# A helical minibinder against a cyclophilin-like domain

The surface covered by this binder was a patch of strands and loops on a cyclophilin-like domain-containing protein from Pseudomonadota. The strands offered tyrosines, nonpolar side chains and acidic groups, while the loops added a tryptophan, histidines and serines. All structures and binding effects described here were computed, and none of the binders was made or assayed.

Target sequence: MTEIRRNRTGTAMLIACLLAGGAEAADPETKGTEMTAIEVIVGDTVLPATLDDTPAGRDFAALLPLELTLSDYHGIEKIADLPRALDTTGAPASYKPETGDITLYAPWGNLAIFYKPFSDSHGLVRLGAFDGPIDALLTGGELPVRIERAD

Starting binder, 75 residues: QNSEEEKEKIKKDFEKAKEKLSEIAEEFGIDEKKVKILLKLLKSAESLEDFKYHFEHFLRKYVPDEEKYSKLLLN

Folding the sequences together gives this model.
Amino acid sequence: MTEIRRNRTGTAMLIACLLAGGAEAADPETKGTEMTAIEVIVGDTVLPATLDDTPAGRDFAALLPLELTLSDYHGIEKIADLPRALDTTGAPASYKPETGDITLYAPWGNLAIFYKPFSDSHGLVRLGAFDGPIDALLTGGELPVRIERAD
Amino acid sequence: QNSEEEKEKIKKDFEKAKEKLSEIAEEFGIDEKKVKILLKLLKSAESLEDFKYHFEHFLRKYVPDEEKYSKLLLN
């Protein structure tokens, strides 16, 4: 008769605390240091916007003035190609766009202006946002615009 | 339930995209590096809408008749 006694292992401890909270701790952002005011001009309508004081926002400002033709994309954004890549140093790997956001889709280097929210997407980089209503951008088809700094 | 169906659809679309992208890249002379970038974006997608977003932006940038190819994959 052979009996093998094994010590009882303690009950598995559940580390539920690690699942709560996540990584949403305070996100230190030094904003408002030097933001650039710009205008997006659509026909006779002037739409004010503000660019973030980030490498990408400043580099976009350095392209201005621009004349672009915006195209509607899937009823959520207006897009146009940019004349060169932007400096995205320090940008998060992804961004969740909100209505009125001005973004860069970094993989292919196009401007993307959102007029509806969208999923958090890798490669989207926030450049800034419009300061007011953007209804003038919501016409279908190709839309010529001029983008300038607001001095 | 709906999340499980969406995950299955994403897996299916990703495998379809891998197969089709080599054909598309050869047809239109698209750089292999760009295809690799797209495949990484598609693999990172957590929803069908995000998957479609990356794929369709690529087609619009590099492929004539992008709607034709988008419908073949995302239908």

The binder's helix 2 lay against target loop residues P107, W108 and H122, and its helix 3 crossed the strands bearing target Y73, E77 and Y105. Each mutant was compared with the parent sequence, meaning the best design up to that point, and mutations were kept only where stated.

## Helix 2 beside the target's tryptophan

Binder mutation L38→H was predicted to impair binding. The leucine had only grazed target W108, and the mutant could not be placed reliably on the target. A polar ring may have been a poor match for this nonpolar edge.

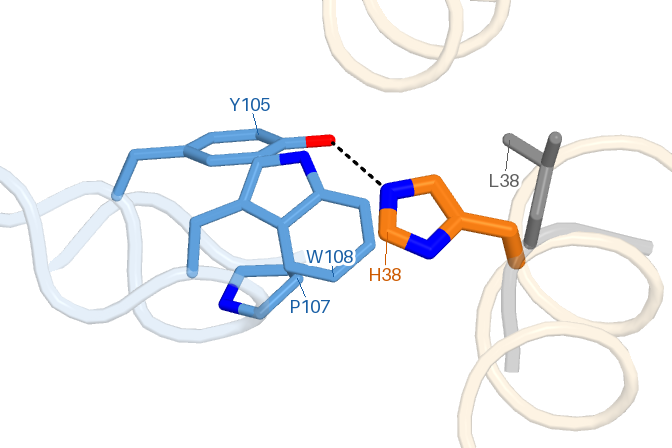
Binder L38→H near target Y105, P107 and W108, with the old side chain gray, the new one orange and target residues blue. The close-ups each come from a single predicted structure, whose polar contacts are dashed; the text follows the consensus of the predictions, so the two can differ.

With K34→L, predicted binding was weaker. The binder's lysine had rested against target W108, whereas the leucine mutant found no dependable binding mode. Lysine can offer an aromatic ring both a flexible hydrocarbon stem and a positive charge, a combination leucine perhaps could not replace.

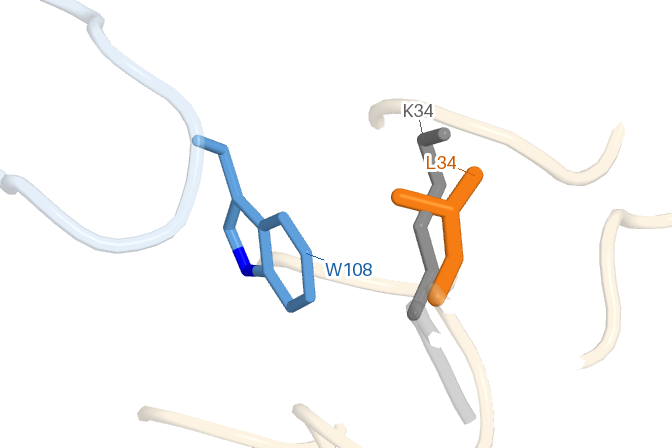
Binder K34→L beside target W108.

## Helix 3 across the strands

The Y53→I mutant was a much poorer predicted binder. Binder Y53 had hydrogen-bonded to target E77 and nestled among Y105, F114, F118 and L124. Isoleucine has neither the hydroxyl nor the broad ring, which probably explains why no convincing complex emerged.

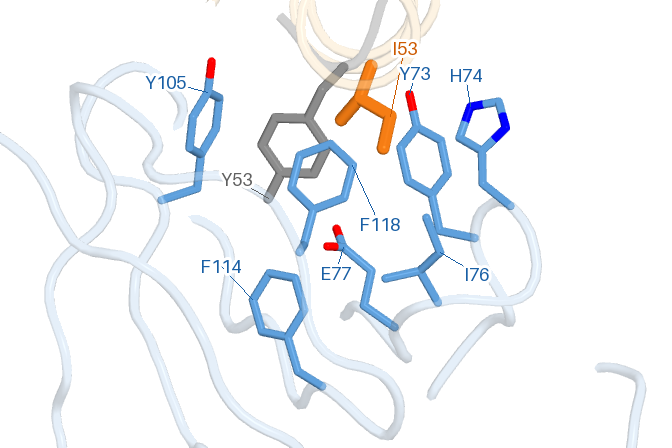
Binder Y53→I among target Y73, E77, Y105, F114 and F118.

Together, I37→V/S44→A/Y53→V were predicted to be strongly deleterious. On helix 2, I37 had touched target W108 and S44 had touched target H122, but the mutant's placement was uncertain. Losing the tyrosine was the likely culprit given the previous result, although the three effects could not be separated.

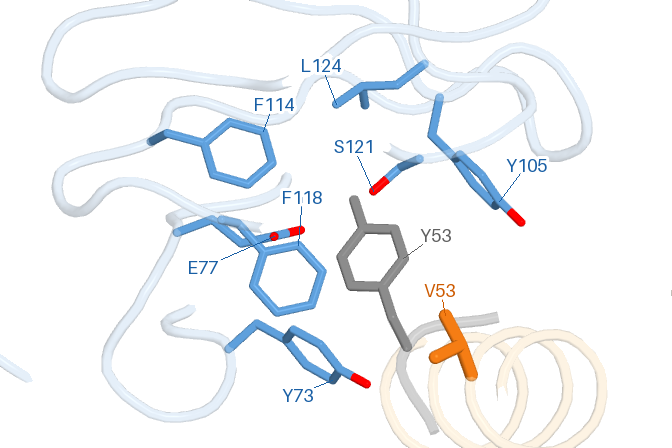
Binder Y53→V among target E77, Y105, F114, F118 and L124.

H54→M was expected to hurt binding badly. The binder's histidine had both leaned on target Y105 and hydrogen-bonded to it. Methionine supplies bulk but little hydrogen bonding, a plausible reason why this mutant had no well-defined position on the target.

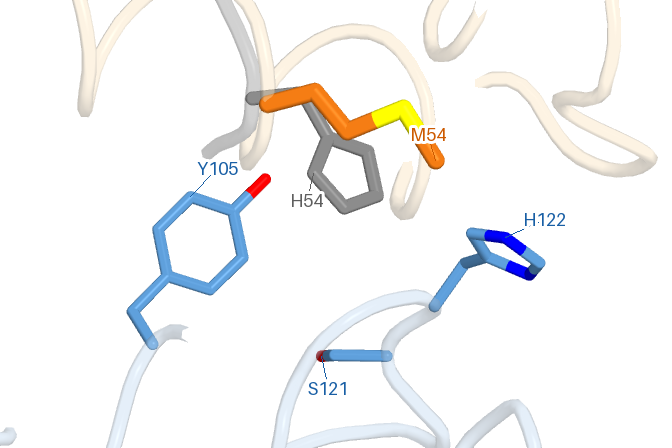
Binder H54→M near target Y105, S121 and H122.

Predicted binding was also far weaker with H54→T, which again gave no reliable complex. Threonine can form hydrogen bonds, so polarity alone seemed insufficient. The contact with target Y105 may have depended on the reach and flat shape of histidine.

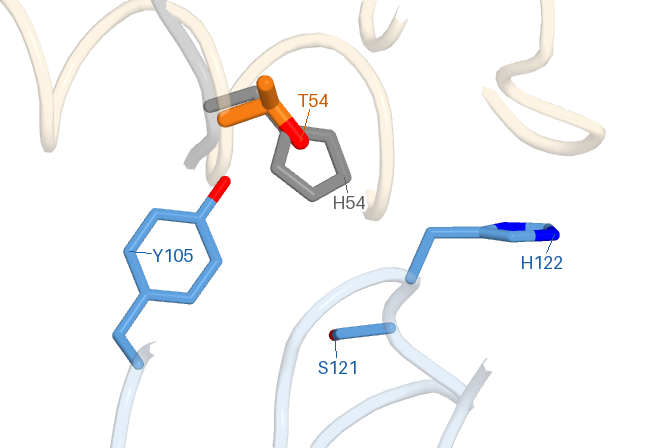
Binder H54→T near target Y105, S121 and H122.

## Both helices around target W108

K61→D, on helix 3, was predicted to impair binding severely. The lysine had formed a salt bridge with target D81 and lain against W108. The mutant's contacts could not be established, but aspartate would presumably have shortened the reach toward the tryptophan and brought two negative charges together.

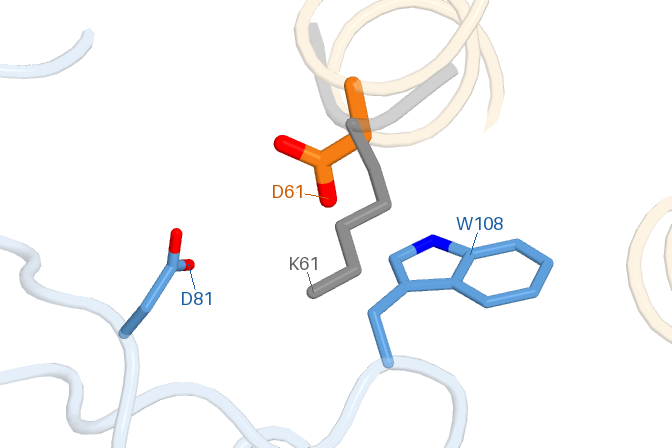
Binder K61→D with target D81 and W108.

L38→M was predicted to be neutral, and the parent sequence stayed unchanged. Methionine met target W108 more fully than leucine had, but binder I37 lost its contact with W108 and binder H57 lost its contact with target I79. The gain and losses may have cancelled.

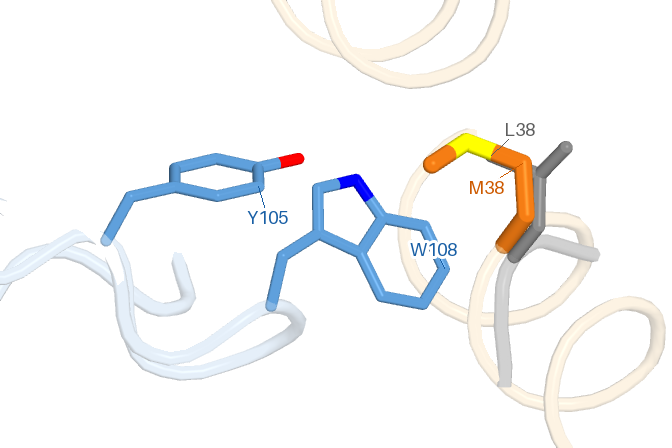
Binder L38→M near target Y105 and W108.

K61→G made a poorer predicted binder. Glycine removed the side chain that had reached target D81 and W108, leaving the binding mode unresolved. The penalty was smaller than with aspartate, consistent with removal of a charge costing less than its reversal, although glycine can also destabilize a helix.

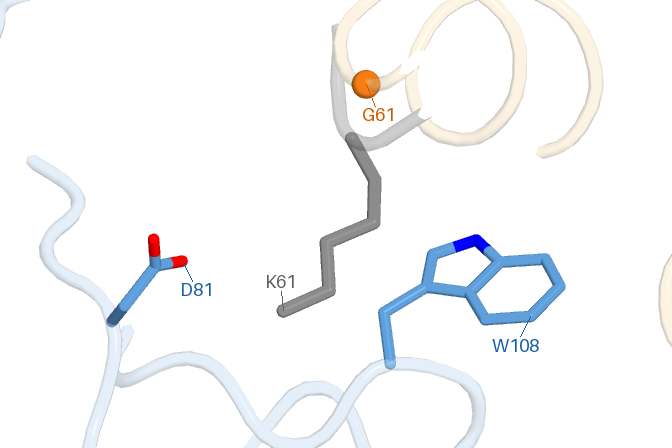
Binder K61→G with target D81 and W108.

With K34→W, predicted binding was much weaker. No trustworthy arrangement replaced the lysine's contact with target W108, so there was no evidence of stacking between the tryptophans. Taken with the leucine result, this suggested that binder position 34 suited a slender, charged side chain better than a hydrophobic one.

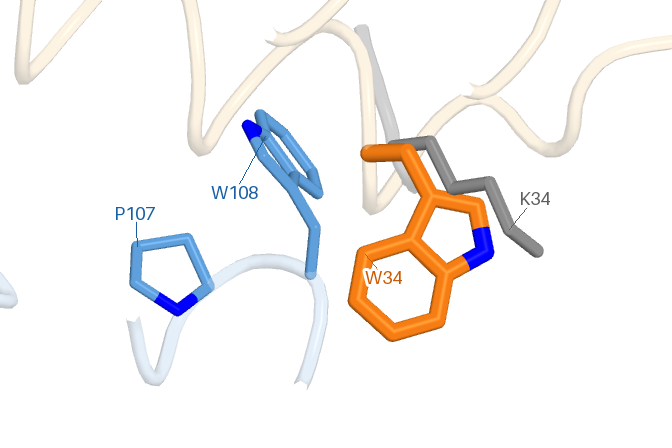
Binder K34→W beside target P107 and W108.

L38→A was predicted to improve binding, and this mutant became the parent sequence. Despite its size, alanine sat against target W108, which leucine had only brushed. A small, helix-favoring residue may have let helix 2 settle against the ring more comfortably than leucine, methionine or histidine did.

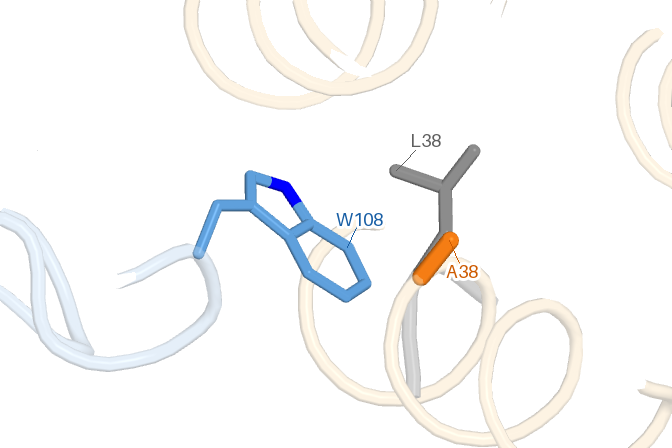
Binder L38→A beside target W108.

## The target's loops and the length of helix 3

S44→D was expected to hurt binding. The serine on helix 2 had touched target H122, while aspartate made no lasting contact with the target. A carboxylate is costly to strip of water, which may have kept it away from the surface.

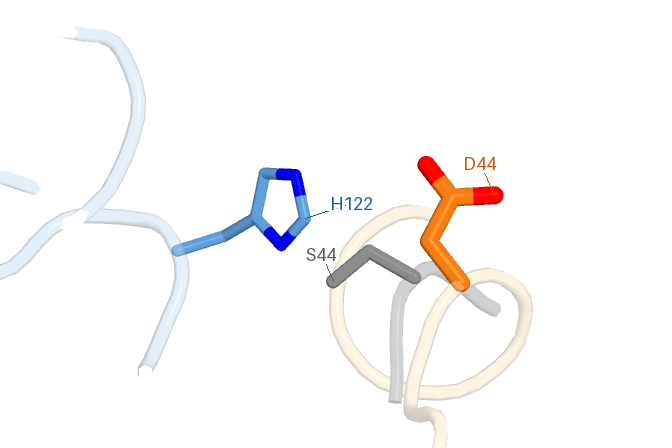
Binder S44→D near target H122.

The combination S47→A/E56→D/K61→R was predicted to be deleterious. In a binder loop, A47 lost the serine's faint contact with target S119. On helix 3, D56 kept the hydrogen bonds to target Y73 and H74. Binder R61 touched target W108 and made a salt bridge to D81, which K61 no longer did in this parent sequence. These contacts did not explain the decline.

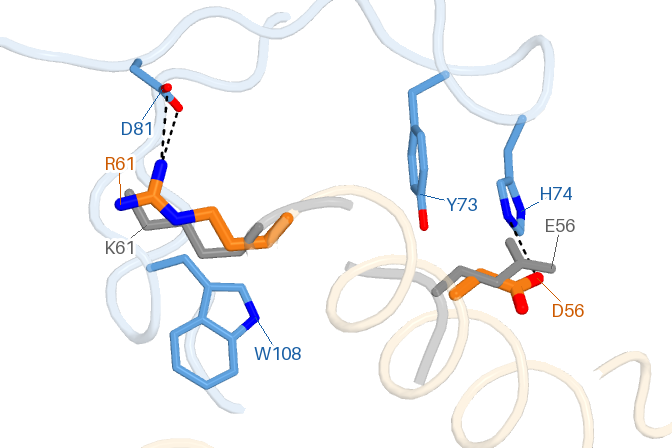
Binder E56→D/K61→R with target Y73, H74, D81 and W108.

K34→L/Y53→V/H54→V gave a far poorer predicted binder, with no credible fit to the target. It replaced a side chain touching target W108 and those hydrogen-bonded to E77 and Y105. Each position had already been sensitive when mutated alone, so all three could have contributed.

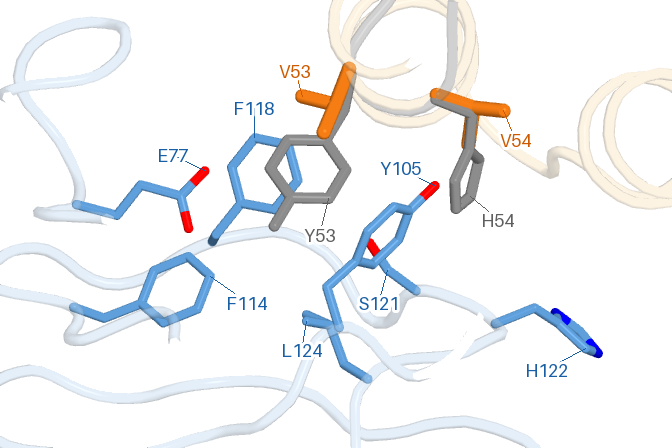
Binder Y53→V/H54→V, laid onto the earlier design's pose, near target E77, Y105, F118 and H122.

F58→M was predicted to impair binding greatly. This helix 3 phenylalanine had pressed against target W108, and the methionine mutant could not be positioned with any certainty. Since both side chains are nonpolar, the rigid aromatic ring was probably what mattered.

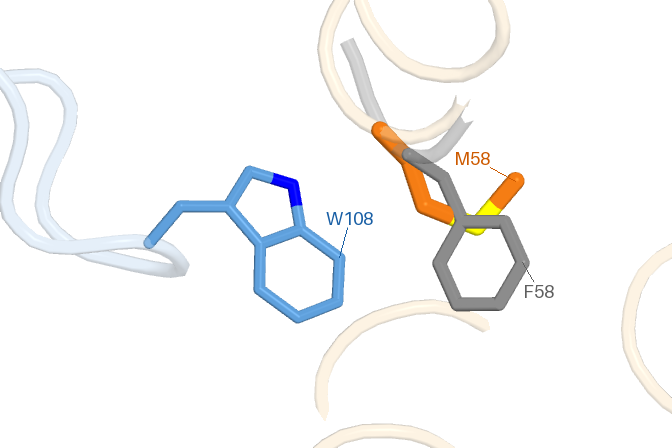
Binder F58→M beside target W108.

Predicted binding was far weaker for A38→F/E49→M/H54→W. Binder A38 had touched target W108, E49 had met target F118 and hydrogen-bonded to S119, and H54 had bonded to target Y105. The mutant yielded no dependable complex. Crowding by two larger rings and loss of hydrogen bonds were both plausible causes.

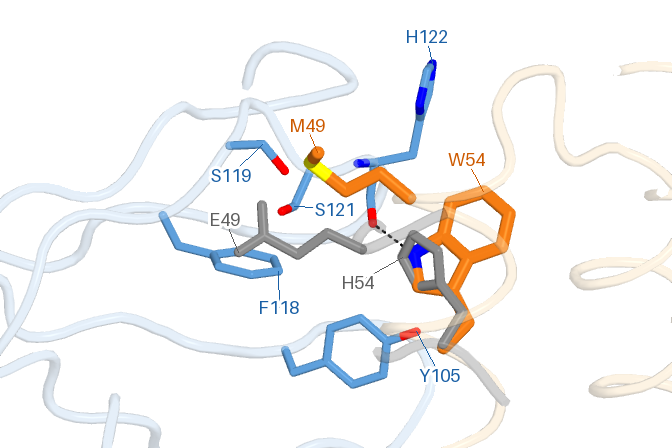
Binder E49→M/H54→W near target Y105, F118, S119, S121 and H122.

D50→N was predicted to be beneficial and joined A38 in the parent sequence. The helix 3 aspartate had hydrogen-bonded to target S121, and asparagine bonded to both S119 and S121. An amide can donate as well as accept hydrogen bonds, and its neutrality may have suited a loop containing target D120. Elsewhere, binder K61 gained a hydrogen bond to the backbone of target W108, while binder E49 lost its bond to S119 and binder H57 its contact with target I79.

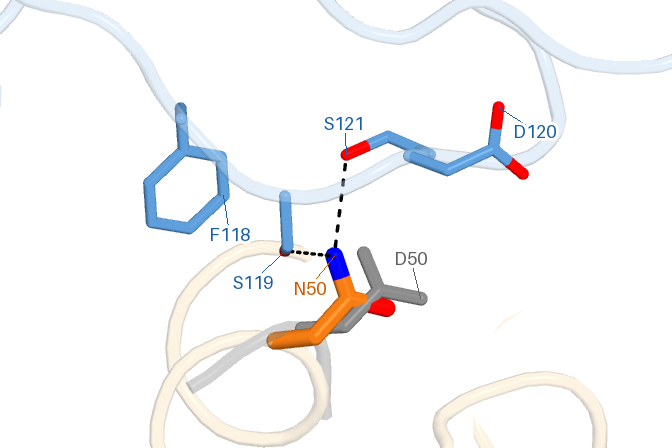
Binder D50→N beside target F118, S119, D120 and S121.

S44→L/E46→S/H57→F was expected to help binding, and all three mutations were kept. Binder L44 touched target H122 as serine had, and loop position 46 had no persistent target contact before or after. On helix 3, F57 gave up histidine's hydrogen bond to target E77, retained the contacts with Y73 and Y105, and reached I79, W108 and N110.

Binder I37 also gained contact with target P107, and binder L41 with target Y105 and W108, while K61 lost its bond to the target backbone. Broader nonpolar packing may have outweighed the lost hydrogen bonds, but no single mutation could be credited.

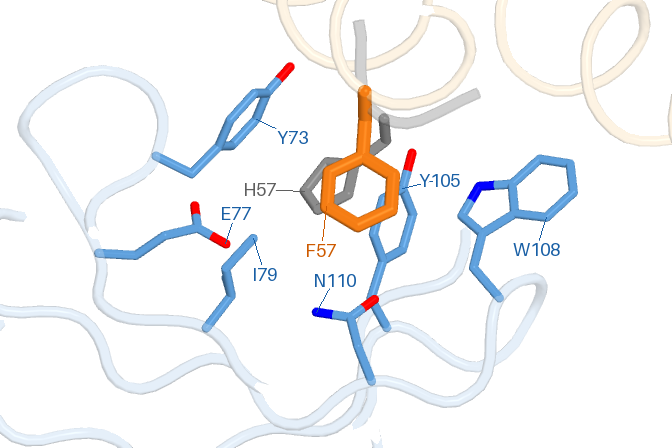
Binder H57→F among target Y73, E77, I79, Y105, W108 and N110.

## The interface as a whole

The best design carried L38→A/S44→L/E46→S/D50→N/H57→F. Its predicted binding was far stronger than that of the starting binder, and its interface was modelled with confidence.

Final sequence: QNSEEEKEKIKKDFEKAKEKLSEIAEEFGIDEKKVKIALKLLKLASSLENFKYHFEFFLRKYVPDEEKYSKLLLN

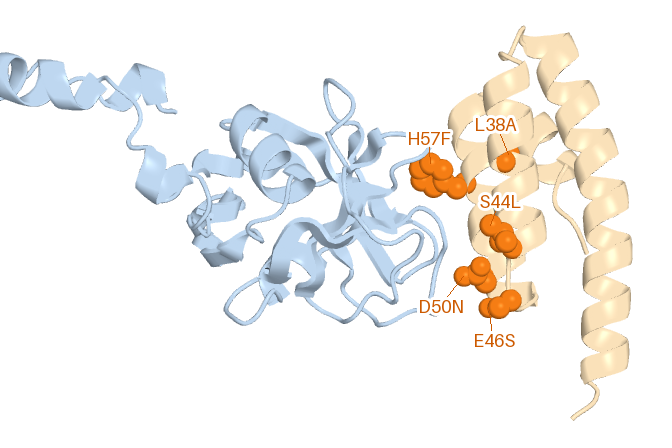
The whole final complex, with the target pale blue, the binder pale orange and side chains that differ from the start as orange spheres.

Across the target's strands, the predictions favored rings on binder helix 3: Y53 hydrogen-bonded to target E77, H54 bonded to target Y105, and F57, though this was tried only in combination. Around target W108, they favored a small residue at binder position 38, an aromatic ring at 58 and lysines at 34 and 61, with I37, L41 and Y62 completing the enclosure. At the target's serine-containing loop, they preferred a neutral amide at binder position 50 and accommodated leucine at 44.

The changes to avoid, by these predictions, were removing the rings at binder positions 53, 54 or 58, placing aspartate at 44 or 61 or glycine at 61, putting histidine at 38, and exchanging K34 for a bulky hydrophobic side chain.